A phenylalanine on a β-strand offers its aromatic ring to the binder at this site on a GIY-YIG domain-containing protein from Xanthomonadales. Around it, strands, helices and loops present leucines, a tyrosine and several charged side chains. All structures and binding effects described here are computed rather than measured, and they may be mistaken.

The target sequence, which may be one domain of the protein, is: MKRDLVTATPAADAASQSPEADGAWCLYLIECRNGSYYAGITNRLDARYAAHVAGRGARYTRANPPLRLLGFRRYPDRASASRAEWQIKQLPRKRKLAFLLADSSQ

The starting design, a 67-residue helical minibinder, is: QTPEERARALFLNFLHAYAEAKRDGTAENRRALLEAFADFQAFAREHPSPDVARTLAFLERLVAELQ

The predicted pose of the binder on its target:
């Protein structure tokens, strides 16, 4: 069987090669090709972002494909990540990145 | 961001640019891939570790296969 690393499923390969393991709840921010930002939460960031890139992430990012990941921020639990998701979604686009990156990198 | 958070974000941005360049090998997509790769290389020089070195070797293989 041919071993074709360039055609391997990106999510599976990314998880095995990630510099840091998944597991912590985080809020992430994606820049979409239409210029908008998409915010979400996950405890499996690598797989979730790969799903967005593959067109399997969310209705919005299927309609407006991801351009790049702007960053992410860790939270102690799902509830705190959910509150942060609600907060970032209330902000105008130009304030979302600053919100995501404002806290110390705990 | 912590160095670990930076590494992970840079890694995911590389994988995204790699997927785009593999899907569609335009000059723009190849340039984005090389920029993402360079960003990770710079990070790896600033924060050497066995995990970062392993990841860098993986990214090097992916870039080489698309060249």
């Amino acid at each position: 069987m041919k071993r074709d690393l360039v055609t391997a499923t990106p999510a599976a390969d990314a998880a095995s090669q990630s510099p840091e393991a998944d597991g912590a709840w985080c809020l992430y921010l994606i820049e979409c090709r239409n210029g908008s930002y998409y915010a979400g939460i996950t405890n499996r960031l690598d797989a979730r972002y790969a799903a967005h890139v593959a067109g399997r992430g969310a209705r919005y990012t299927r309609a407006n494909p991801p351009l790049r990941l702007l960053g992410f921020r860790r939270y102690p639990d799902r509830a705190s990540a959910s509150r942060a998701e609600w907060q970032i979604k209330q902000l105008p686009r130009k304030r979302k990145l600053a919100f995501l990156l404002a806290d110390s990198s705990q | 961001q912590t160095p670990e958070e930076r590494a992970r974000a840079l890694f995911l941005n590389f994988l995204h640019a790699y997927a785009e360049a593999k899907r569609d090998g335009t000059a723009e997509n190849r340039r984005a891939l090389l920029e993402a790769f360079a960003d990770f290389q710079a990070f790896a020089r600033e924060h050497p570790s066995p995990d970062v070195a392993r990841t860098l070797a993986f990214l090097e293989r992916l870039v080489a296969e698309l060249q």

The binder meets the target mainly through its first helix, from Glu5 to His16. Each round makes one or two swaps in the working design, the best variant up to that point.

## Round 1: position 11

Lysine in place of Phe11, on the first helix, is predicted to boost binding greatly. The phenylalanine lies against target Ala14, Gln17, Ser18 and Pro19, whereas the lysine finds no lasting partner and the binder changes position. Releasing this N-terminal stretch of the target may let the helix settle better on the rest of the site. Lys11 enters the working design.

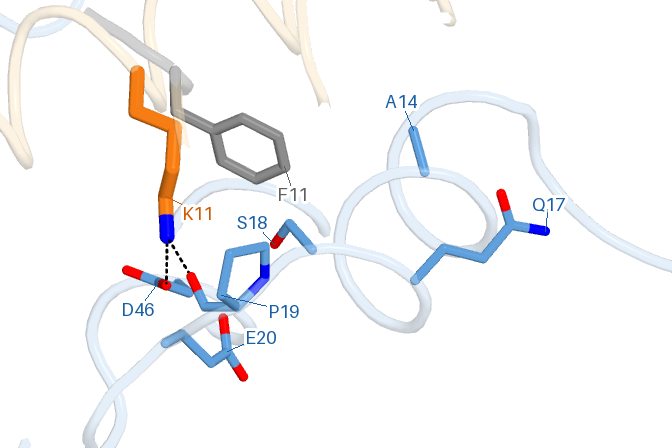
Lysine (orange) in place of Phe11 (gray), with target residues in blue, including Ala14, Gln17, Ser18 and Pro19. Dashes in these pictures mark polar contacts in a single prediction; only those that persist from model to model count as bonds in the text.

## Round 2: position 5

Tryptophan in place of Glu5, early in the same helix, comes out far behind in the prediction. The glutamate touches target Phe72 and forms a salt bridge with Arg74. The indole meets both and also reaches target Ala24, but it cannot pair charges, and the binder moves. Extra surface seems a poor substitute for a compact acid, so Glu5 stays.

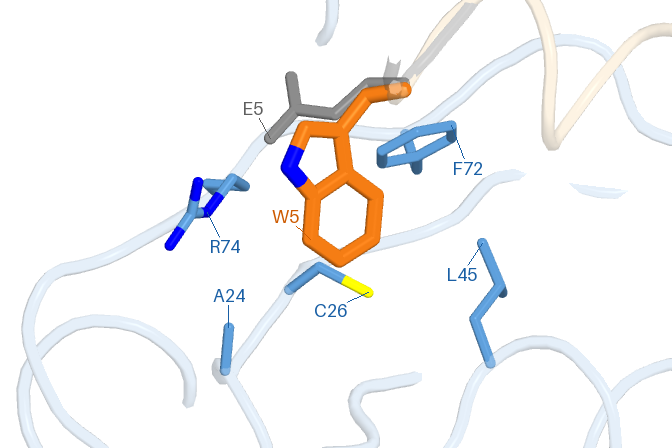
Tryptophan in place of Glu5 near target Ala24, Phe72 and Arg74, with the old binder overlaid on the new pose.

## Round 3: position 16

Valine in place of His16 is predicted to destabilize the complex severely. The histidine hydrogen-bonds to target Tyr49 and fits against Val53, Pro66 and Leu67. Valine reaches only Tyr49, Ala50 and Val53 of the target. As the binder resettles, its Asn13 takes up a hydrogen bond to Tyr49, but its Arg8 leaves target Leu45. A short, branched side chain probably cannot span the site as the polar ring does, and His16 is retained.

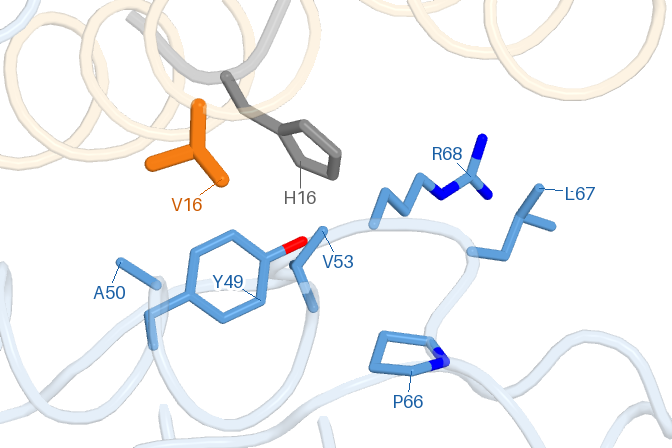
Valine in place of His16, with target Tyr49, Ala50, Val53, Pro66 and Leu67.

## Round 4: position 9

Lysine in place of Ala9 is expected to hurt badly. The alanine only grazes target Leu69 and Phe72, and the variant has no reliable placement on the target. One plausible cause is the cost of pressing a charged amine against a largely nonpolar strand surface. The swap is dropped.

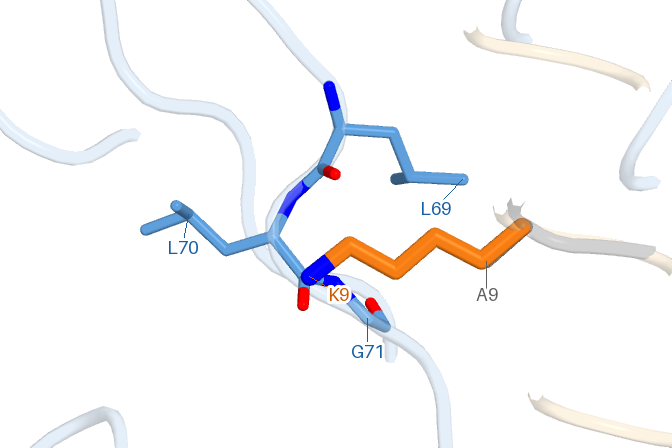
Lysine in place of Ala9, superimposed on the earlier pose beside target Leu69, Leu70 and Gly71.

## Round 5: positions 13 and 58

Valine in place of Asn13, together with leucine in place of Phe58, is predicted to diminish binding sharply. Asn13 rests on target Leu69 and hydrogen-bonds to its backbone, while Phe58, on the third helix, has no persistent contact. The variant's binding geometry is uncertain. Valine's side chain cannot make that hydrogen bond, so it is the likelier cause, although the two effects are not separated. Neither swap is kept.

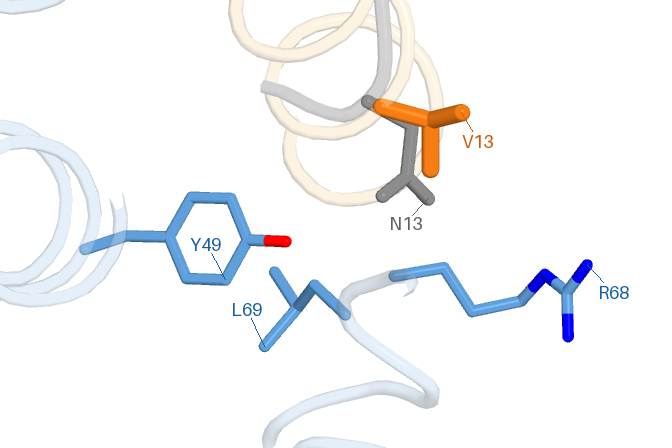
Valine in place of Asn13, superimposed on the earlier pose beside target Tyr49, Arg68 and Leu69.

## Round 6: positions 12 and 15

With prolines in place of Leu12 and Leu15, the design falls far behind in the prediction. Leu12 sits against target Leu45, Asp46 and Leu69, whereas Leu15 has no regular partner. No dependable complex emerges for the variant. Proline lacks the backbone amide hydrogen that a helix relies on, so two of them probably distort the main binding helix. Both leucines remain.

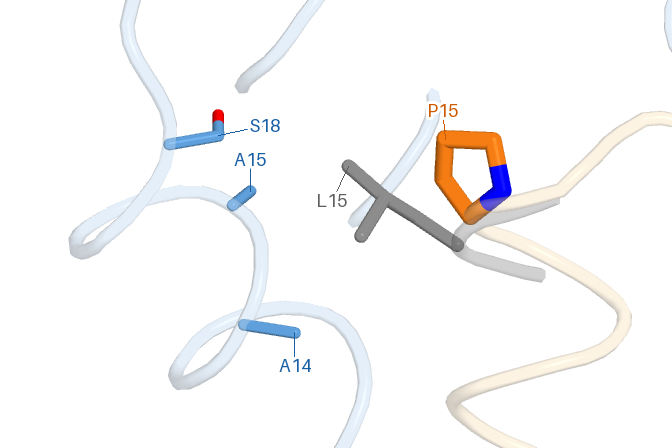
Proline in place of Leu15, superimposed on the earlier pose near target Ala14, Ala15 and Ser18.

## Round 7: position 12

Phenylalanine in place of Leu12 is predicted to destabilize the complex greatly. The leucine's fit against target Leu45 and Leu69 gives way to an ill-defined arrangement of the two proteins. Both side chains are hydrophobic, which suggests that the rigid, larger ring has an unsuitable shape for this space. The working design keeps Leu12.

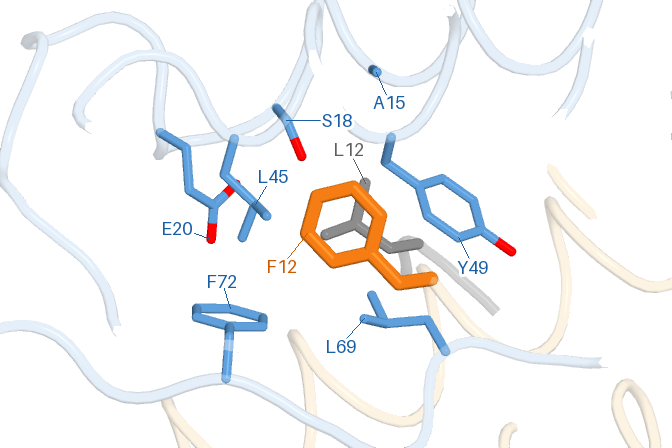
Phenylalanine in place of Leu12, with target Leu45, Tyr49, Leu69 and Phe72.

## Round 8: positions 8 and 20

Tryptophan in place of Arg8 and phenylalanine in place of Glu20 are together expected to hurt a great deal. Arg8 forms salt bridges with target Asp22 and Asp46 and lies along Leu45 and Phe72, though close to the like-charged Arg74. Binder Glu20 merely brushes target Val53. The variant cannot be placed with confidence. Losing the arginine's charge pairing is a reasonable explanation, but either swap could contribute, and both are discarded.

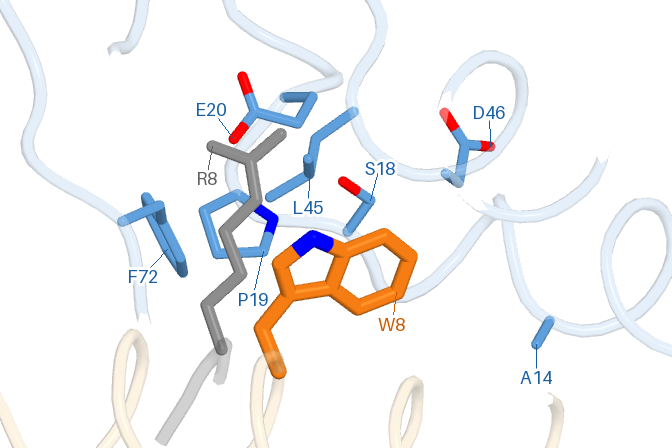
Tryptophan in place of Arg8, with target Leu45, Asp46 and Phe72.

## Round 9: positions 17 and 58

Lysine in place of Ala17, combined with arginine in place of Phe58, comes out ahead in the prediction. Where the alanine has no consistent contact, Lys17 hydrogen-bonds to the backbone of target Leu67. It also approaches the positive charge of target Arg33, a repulsion perhaps offset by a new salt bridge from binder Glu20 to that arginine. Position 58 stays out of the interface. The contacts point to Lys17 without proving its share, and both swaps are carried forward.

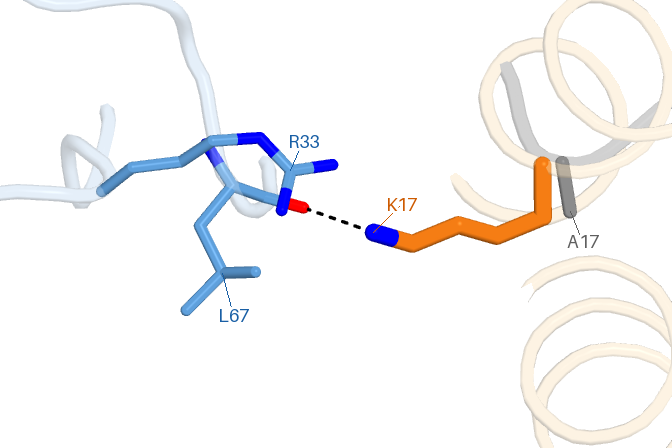
Lysine in place of Ala17, with target Arg33 and Leu67.

## Round 10: position 27

Proline in place of Ala27, on the second helix, leaves predicted binding about the same. Neither residue engages the target, and a salt bridge that appears between binder Glu5 and target Arg74 brings no clear benefit. The proline is probably tolerated because it lies outside the binding helix. The working design retains Ala27.

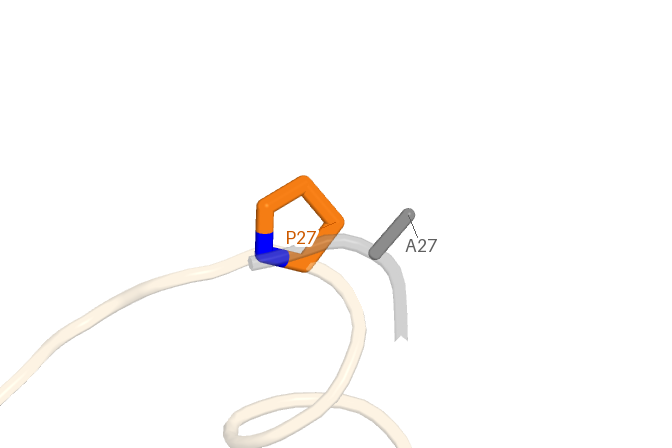
Proline in place of Ala27, with no target residue near enough to show.

## Round 11: positions 8 and 9

Leucine in place of Arg8, with phenylalanine in place of Ala9, is predicted to diminish binding. Leu8 still touches target Phe72 but gives up Leu45 and the salt bridges to Asp22 and Asp46. Phe9 settles on target Leu69 and Gly71, while the binder shifts and its Asn13 loses hold of Leu69. The lost polar bonds may outweigh the added packing, though neither swap is tested alone. Both are set aside.

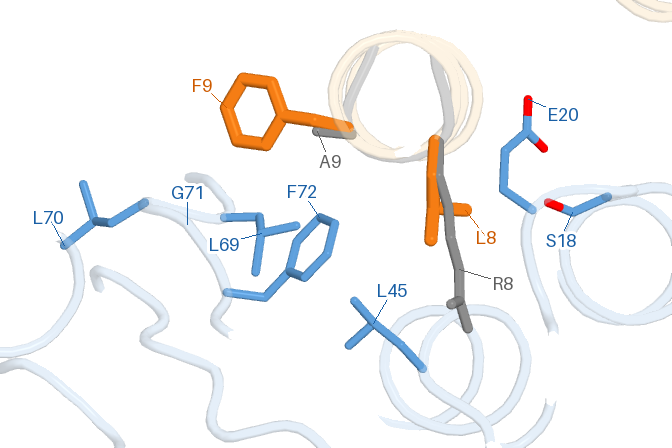
Leucine in place of Arg8 and phenylalanine in place of Ala9 near target Leu45, Leu69, Gly71 and Phe72, with the old binder overlaid on the new pose.

## Round 12: positions 8 and 17

Pairing leucine in place of Arg8 with phenylalanine in place of Lys17 is predicted to destabilize the complex heavily. In the shifted complex, Leu8 again retains only target Phe72. Phe17 skims target Leu67 and Arg68 without the lysine's hydrogen bond. Removing polar anchors at two distant points of the helix could account for the size of the loss. The working design is unchanged.

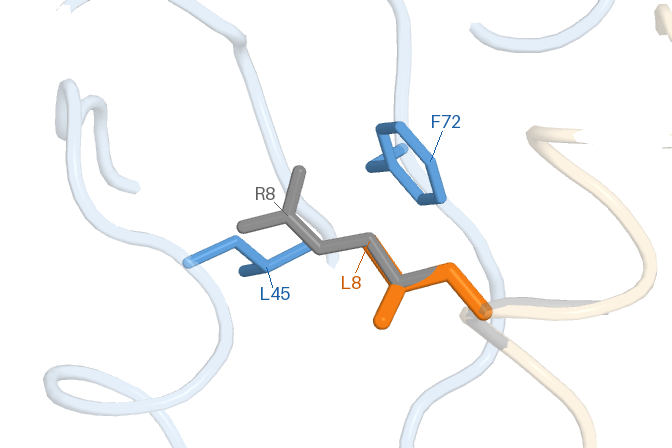
Leucine in place of Arg8 near target Leu45 and Phe72, with the old binder overlaid on the new pose.

## Round 13: position 17

Arginine in place of Lys17 comes out roughly level in the prediction. Like lysine, it hydrogen-bonds to the backbone of target Leu67 and brings a positive charge near Arg33. The two long donors appear interchangeable here, and Lys17 stays.

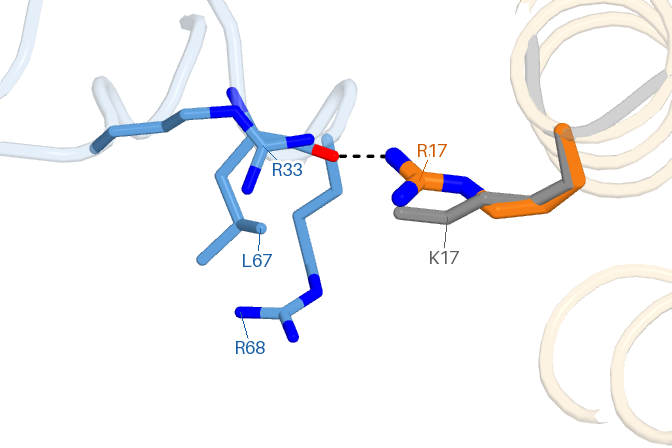
Arginine in place of Lys17 near target Arg33, Leu67 and Arg68, with the old binder overlaid on the new pose.

## Round 14: position 9

Isoleucine in place of Ala9 is predicted to stabilize the complex. Alanine's glancing contact becomes firmer packing against target Gly71 and Phe72. The binder adjusts so that its Glu5 pairs with target Arg74 and its Asn13 meets target Arg68, while its Gln1 loses a hydrogen bond to the Phe72 backbone. Glycine has no side chain, so it probably leaves room that a medium-sized hydrophobic group can fill. Ile9 joins the working design.

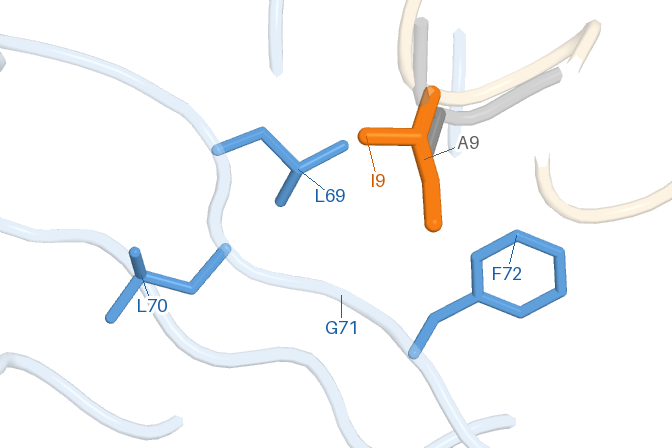
Isoleucine in place of Ala9, with target Leu69, Leu70, Gly71 and Phe72.

## Round 15: position 17

Tryptophan in place of Lys17 is expected to make little difference. The binder shifts, yet Trp17 preserves the hydrogen bond to the backbone of target Leu67 and leans on that residue and Arg33. Lysine, arginine and tryptophan all make this bond, which suggests that it matters more than positive charge. The swap is not adopted.

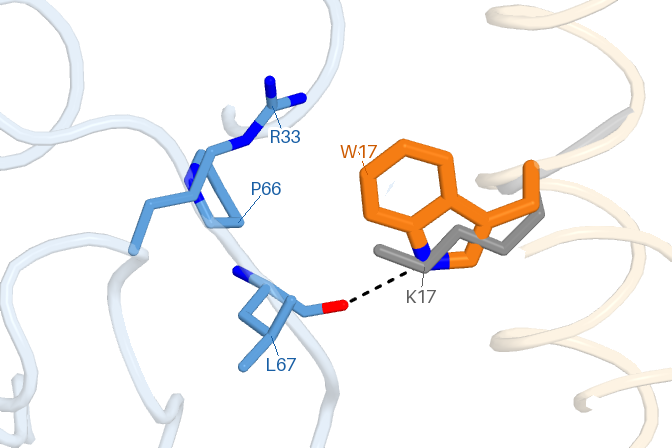
Tryptophan in place of Lys17 near target Arg33, Pro66 and Leu67, with the old binder overlaid on the new pose.

## Round 16: position 5

With aspartate in place of Glu5, predicted binding is essentially unchanged. The shorter acid no longer lies along target Arg74, but it keeps the salt bridge and the contact with Phe72. Taken with the tryptophan result at this position, this implies that charge counts for more than reach. Glu5 remains.

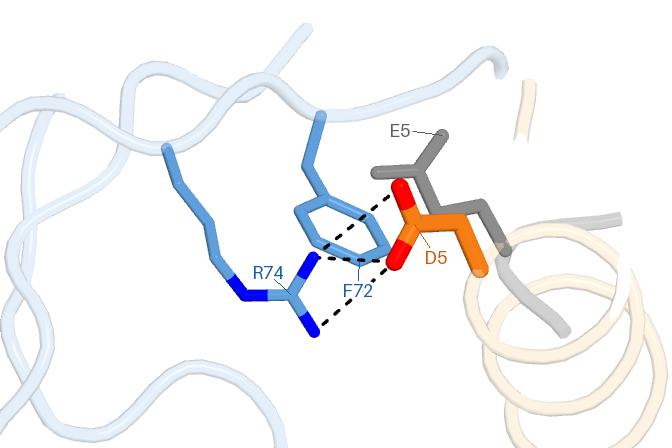
Aspartate in place of Glu5, with target Phe72 and Arg74.

## What the predictions favor

The best design overall is that of round 14, which comes out far ahead of the start in the prediction. It has isoleucine in place of Ala9, lysines in place of Phe11 and Ala17, and arginine in place of Phe58, and its interface is modelled with confidence.

Its sequence is: QTPEERARILKLNFLHKYAEAKRDGTAENRRALLEAFADFQAFAREHPSPDVARTLARLERLVAELQ

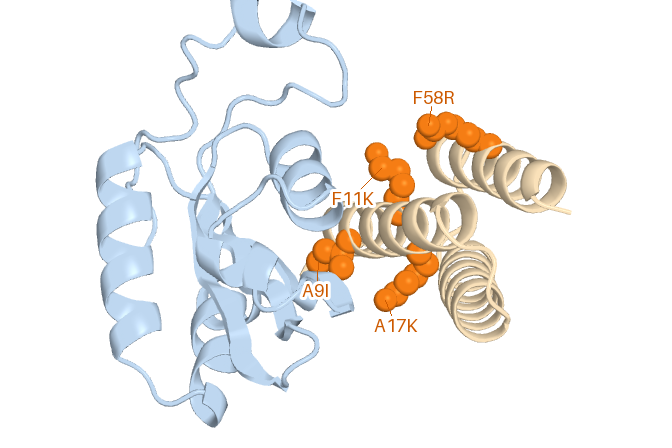
The final complex, with the target pale blue, the binder pale orange and side chains that differ from the start as orange spheres.

The predictions favor an intact first helix with a closely fitted hydrophobic center. Binder position 12 prefers leucine against target Leu45 and Leu69, and position 9 suits isoleucine over target Gly71 and Phe72. Histidine at position 16 supplies both packing and a hydrogen bond to target Tyr49.

Polar anchors surround this center. Either acid serves at binder position 5, opposite target Arg74, and a long hydrogen-bond donor at position 17 reaches the backbone of target Leu67. Binder Arg8 pairs with target Asp22 and Asp46, binder Asn13 bonds to the backbone of target Leu69, and binder Glu20 pairs with target Arg33. These three appear worth keeping, though they are varied only in paired swaps.

The predictions disfavor tryptophan at position 5, lysine at 9, phenylalanine at 12, valine at 16 and prolines within the binding helix. At position 11 they prefer a free lysine to a phenylalanine that touches the target, so more contact does not always make a better design.